Substitutions in an antibody Fv directed at a NifU domain

The target was the NIF system FeS cluster assembly NifU C-terminal domain-containing protein from the Parcubacteria group.

Target sequence: MDVEKEIEQVLVSVRPMLALHRGGVDFVSYDAETKTANLRLTGTCQGCPLADLTLKEGIQDILRQKVAAVERVEAVS

Starting Fv, numbered sequentially along each chain: VH: QVQLQESGPGLVKPSQTLSLTCSFSGFSLSTSGVRVGWIRQPSGKGLEWLAHIDWNDDKYYNPSLKSRLTISKDTSKNQVSLKITSVTAADTAVYFCARIEAFGDKLSSWGQGTLVTVSS VL: DIQMTQSTSSLSASVGDRVTITCRASQSVDNNVNWYQQKPGKAVKLLIYWGFVLQSGVPSRFSGSGSGTDYTLTISSLQQEDFATYFCQQSTPDTSTFGQGTKLEIK

All structures and effects on binding were predicted by computer rather than measured.

1. The combination of VH G104F, VL N32F and VL P93T was predicted to be strongly deleterious. In the parent, the starting Fv, VL P93 in CDR-L3 rested against target L20 and H21, while VH G104 and VL N32 only grazed target M17 and L20, respectively. The mutant could not be placed reliably on the target, so its contacts offered no explanation.

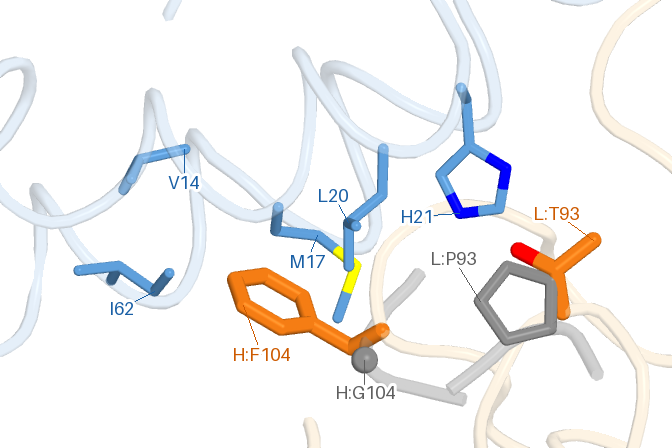
VL P93T and VH G104F near target M17, L20 and H21, with old side chains gray, new ones orange and target residues blue. These views use one predicted model apiece and draw its polar contacts as dashes; a bond that most other predictions lack is treated as absent in the text.

2. A mutant carrying VL D30G, Y49R and L54Q came out behind in the prediction. The new framework arginine formed a salt bridge with target D61, but VL position 30 lost its packing on target P16, and VL position 54 its backbone hydrogen bond to target Q65. VL W50 also lost contacts with target S13 and P16. These losses may have outweighed the new charge pair.

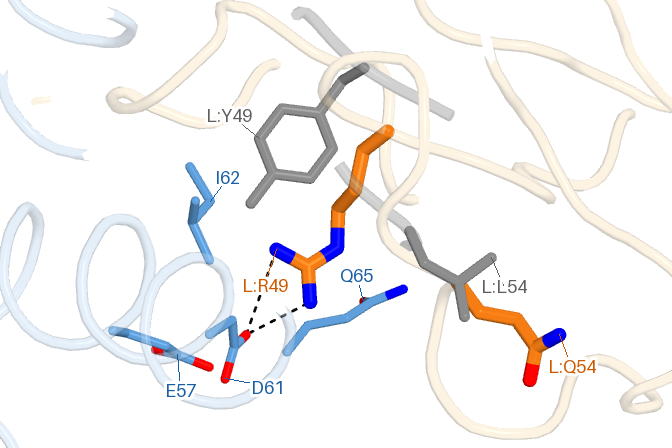
VL Y49R and L54Q with target E57, D61, I62 and Q65.

3. VL D30I, in CDR-L1, was favored by the calculation. Aspartate had packed against target P16 alone, whereas isoleucine reached L20 as well. A branched hydrocarbon probably suited these nonpolar helix residues better than a carboxylate did. This mutant became the parent.

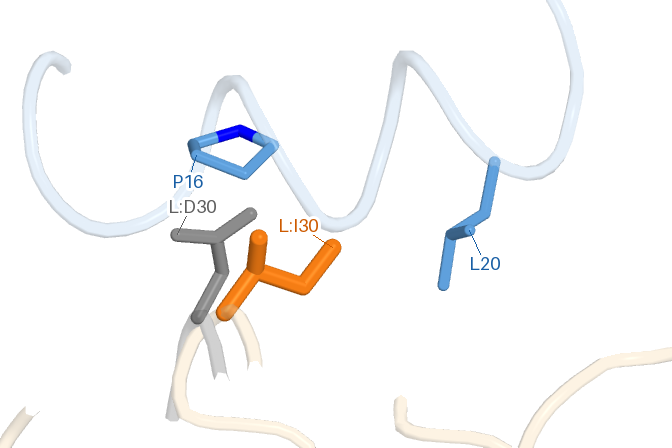
VL D30I beside target P16 and L20.

4. Together, VH G33P, VH F103N and VL P93G were strongly disfavored, and no dependable complex emerged. VH G33 had made no consistent contact, but VH F103 in CDR-H3 had lain against target M17, L18, L55, G58, I59 and I62. A small, polar asparagine would be expected to cover this hydrophobic surface poorly, although its effect could not be separated from those of the other substitutions.

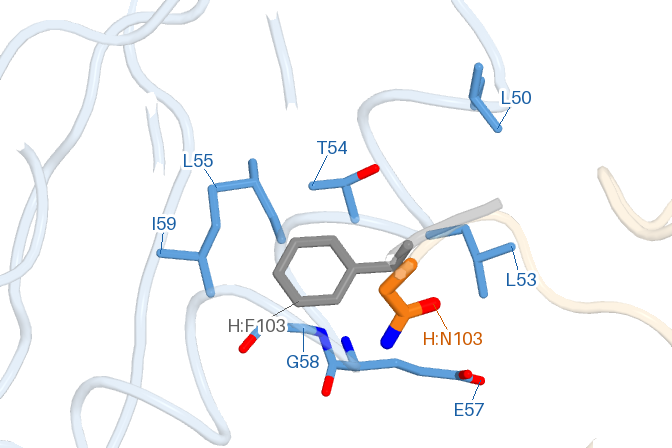
VH F103N with target L55, G58, I59 and neighboring residues.

5. The VL Y49L, F52Y and P93S mutant fell far behind in the prediction. In the parent, VL Y49 hydrogen-bonded to target D61, VL F52 packed against target K66, and VL P93 met target L20 and H21. The mutant's binding geometry was uncertain. As in mutants 1 and 4, VL P93 had been replaced, suggesting a role for its rigid ring, though none of the three isolated that change.

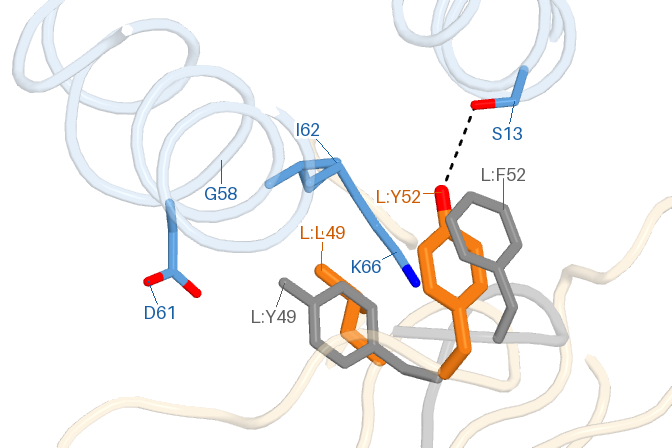
VL F52Y and Y49L near target S13, D61, I62 and K66.

6. VL I30G alone was predicted to be deleterious. Glycine, having no side chain, gave up the packing against target P16 and L20 and made no lasting contact in return. This supported the inference that nonpolar contact at this position helped the parent.

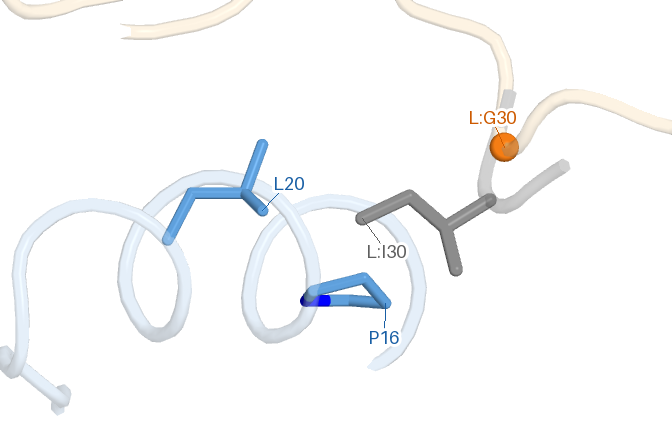
VL I30G beside target P16 and L20.

7. Combining VH S32I with VL I30G and S91G gave a mutant that came out ahead in the prediction. In CDR-H1, serine had only brushed target G47, C48 and A51, while isoleucine packed against the loop residue C48. VL G30 made slight contact with target S13, and VL position 91 had no stable contact before or after. The Fv shifted, bringing VL W50 against target V14 and I62 and VL F52 against target I62, at the cost of hydrogen bonds to target S13 and Q65. The new nonpolar packing may have offset the loss of VL I30, but no single substitution could be credited. All three passed into the new parent.

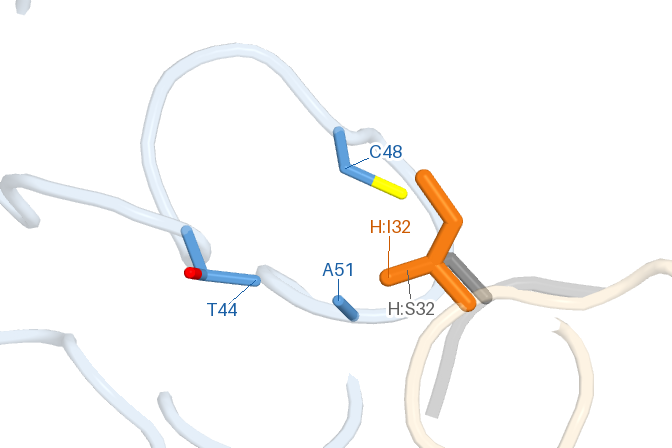
VH S32I near target T44, C48 and A51, with the old binder superimposed on the new pose.

8. The calculation disfavored VL G51Y in CDR-L2. Glycine had made no regular contact, and tyrosine scarcely reached target K66. The contacts did not explain the result; the loop may have needed the small size or backbone freedom of glycine.

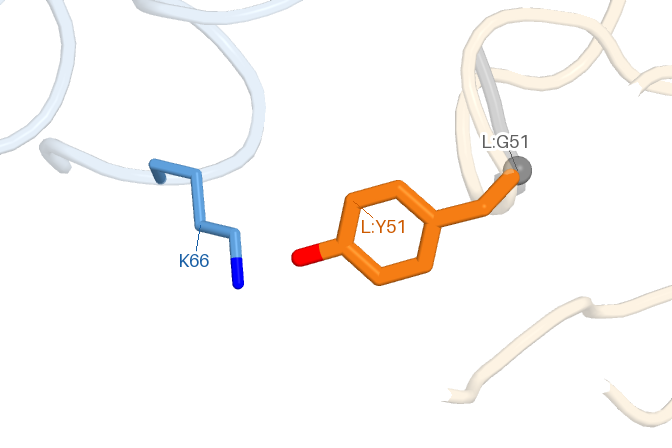
VL G51Y beside target K66.

9. VH I32S, A102L and D105F were jointly predicted to be deleterious. VH L102 kept the backbone hydrogen bond to target H21, and both new CDR-H3 side chains packed against that histidine. However, the hydrogen bond from VH D105 to it disappeared, as did the packing of VH I32 on target C48 and of VL T92 and P93 on target L20 and H21, respectively. The added hydrophobic bulk apparently did not repay these losses.

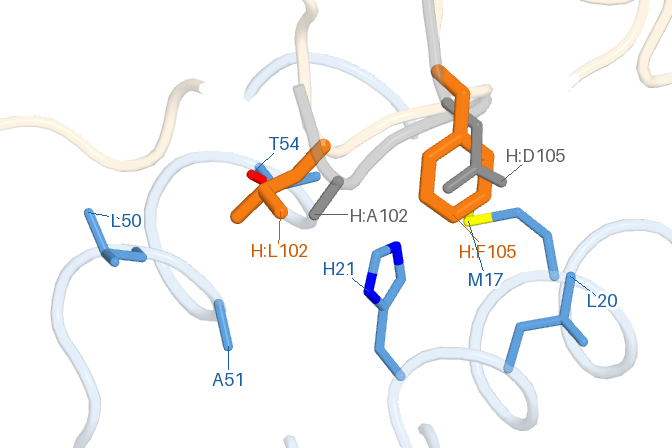
VH A102L and D105F with target M17, L20, H21 and L50.

10. On its own, VH D105H came out far behind in the prediction. Histidine still hydrogen-bonded to target H21 and added packing against target M17 and H21, while VH T31 lost contact with target L50. These changes hardly accounted for so large a penalty. The negative charge or compact shape of aspartate may have mattered beside target H21.

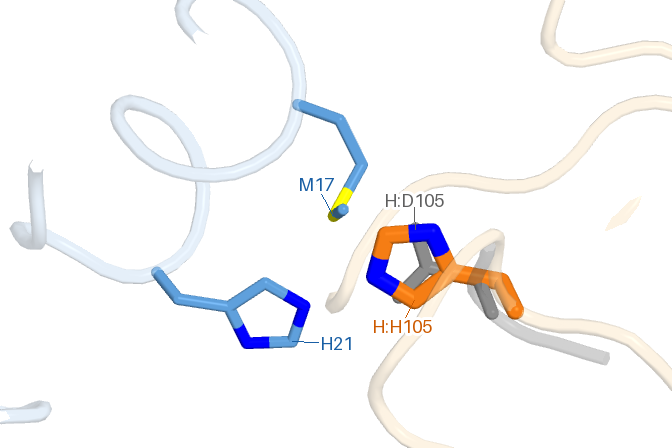
VH D105H beside target M17 and H21.

11. The mutant with VH I32S, VH E101D and VL V53T was disfavored by the calculation. VL T53 retained valine's contact with target D61 and added I62, and VH R99 gained a salt bridge to target E57. Yet VH D101 placed its negative charge near that same glutamate, and VH S32 surrendered the packing on target C48. Repulsion and lost nonpolar contact were both plausible causes.

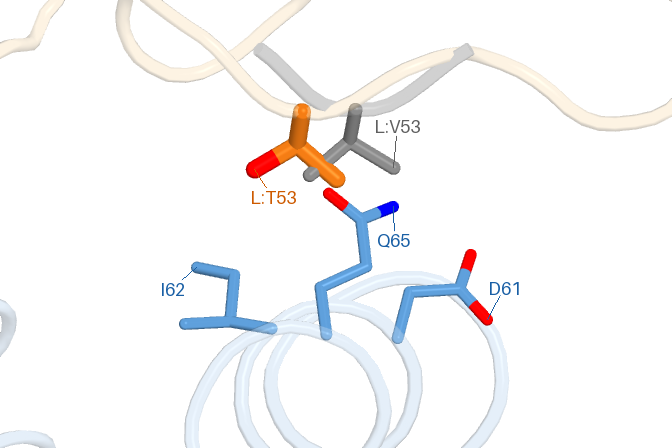
VL V53T with target D61, I62 and Q65.

12. VL W50L, in CDR-L2, was predicted to be beneficial. Tryptophan had touched target V14, M17 and I62, of which leucine kept only M17. The Fv shifted again: VH W55 and A102 settled against target P49, and VH F103 reached target L50, while VH T31, VH I32 and VL Y49 lost contacts. The smaller side chain may have allowed VH to sit more favorably on the target loop. This mutant became the parent.

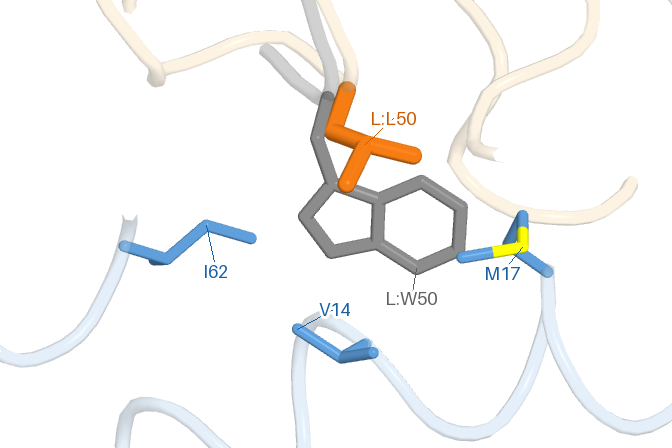
VL W50L near target V14, M17 and I62, with the old binder superimposed on the new pose.

13. The prediction put VL F52L behind the parent. Phenylalanine had spread across target S13, I62 and K66, whereas leucine preserved only the backbone hydrogen bond to K66. The recently gained VH contacts with target P49 and L50 also vanished, although VH I32 now met target L50. The broad aromatic ring probably helped hold the Fv in position.

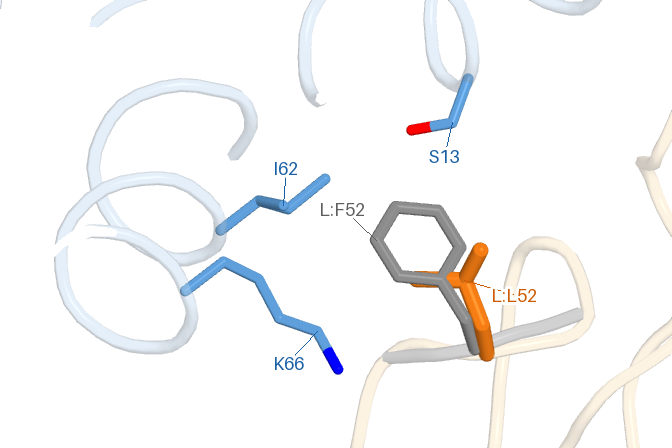
VL F52L with target S13, I62 and K66.

14. VL L54A was predicted to be neutral, and the parent was retained. The hydrogen bond to target Q65 survived, as expected of an interaction made through the backbone. VH W55 lost its packing on target P49 without evident cost.

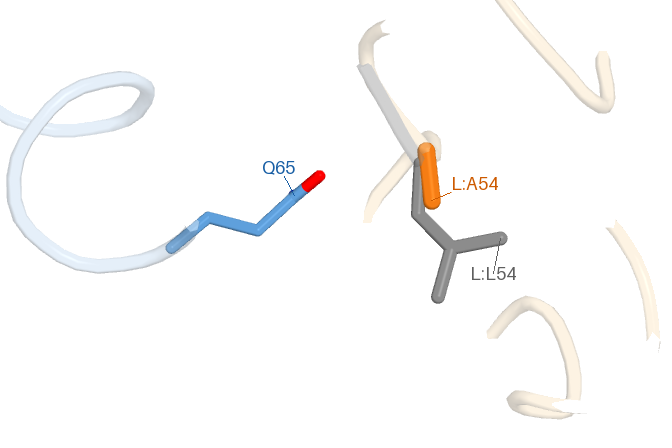
VL L54A beside target Q65.

15. VH G33Q came out about level in the prediction and was not carried forward. Glycine had skimmed target P49, and glutamine only skimmed P49 and T54. Neighboring VH I32 regained contact with target C48, to no clear advantage.

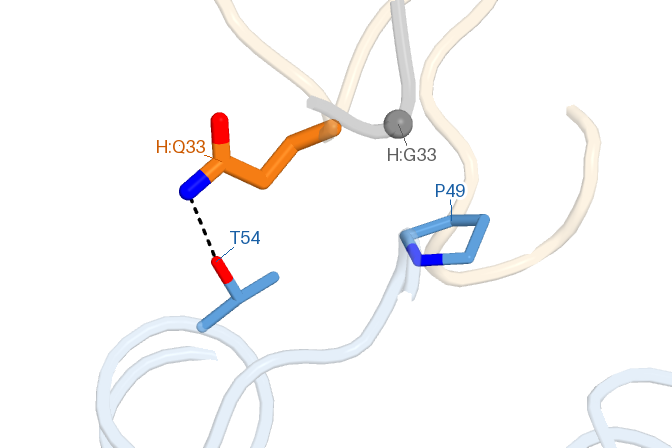
VH G33Q near target P49 and T54.

16. VH F103W was strongly disfavored by the calculation. Tryptophan kept the contacts with target M17, L55, G58, I59 and I62, exchanging only target L50 for L18. Such similar contacts left the size of the penalty unexplained, although the larger indole may have fitted the site less well.

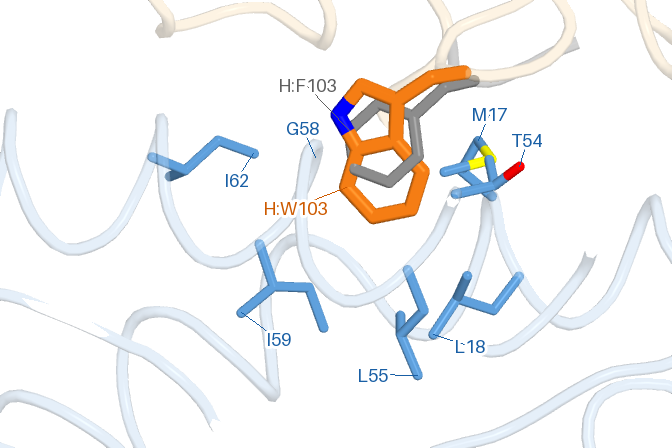
VH F103W among target M17, L18, L55, G58, I59 and I62.

The best design overall was mutant 12, which differed from the start by VH S32I and VL D30G, W50L and S91G. It came out far ahead of the starting Fv in the prediction, with a confidently modelled interface.

Final Fv: VH: QVQLQESGPGLVKPSQTLSLTCSFSGFSLSTIGVRVGWIRQPSGKGLEWLAHIDWNDDKYYNPSLKSRLTISKDTSKNQVSLKITSVTAADTAVYFCARIEAFGDKLSSWGQGTLVTVSS VL: DIQMTQSTSSLSASVGDRVTITCRASQSVGNNVNWYQQKPGKAVKLLIYLGFVLQSGVPSRFSGSGSGTDYTLTISSLQQEDFATYFCQQGTPDTSTFGQGTKLEIK

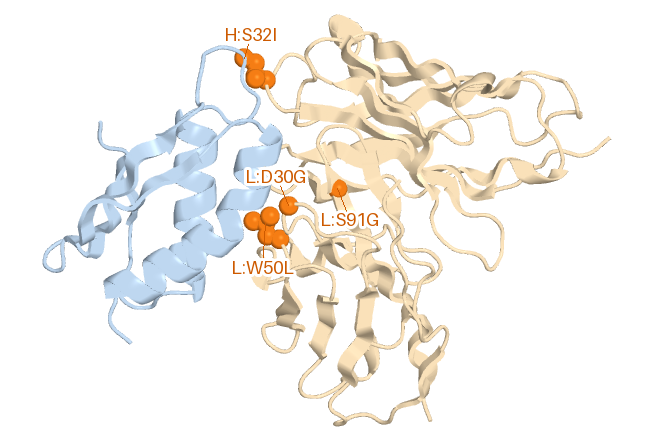
The final complex, with the target pale blue, the binder pale orange and side chains that differ from the start as orange spheres.

Against this target, the predictions favored phenylalanine at VH 103, covering the hydrophobic surface around target M17, L55, I59 and I62. Target H21 was best served by hydrogen bonds from aspartate at VH 105 and the backbone of VH A102, with VL P93 against target L20 and H21. Nonpolar side chains at VH 32, 55 and 102 covered the target loop around P49. In CDR-L2, the calculation preferred leucine to tryptophan at VL 50, glycine to tyrosine at VL 51 and phenylalanine to leucine at VL 52, while the backbone bond from VL 54 to target Q65 tolerated leucine or alanine. Isoleucine at VL 30 helped in the original orientation, although the best design carried glycine.

The predictions argued most clearly against tryptophan at VH 103 and histidine at VH 105. On the weaker evidence of combined substitutions, they also discouraged replacing VL P93, putting a small polar residue at VH 32 or 103, and bringing a negative charge near target E57.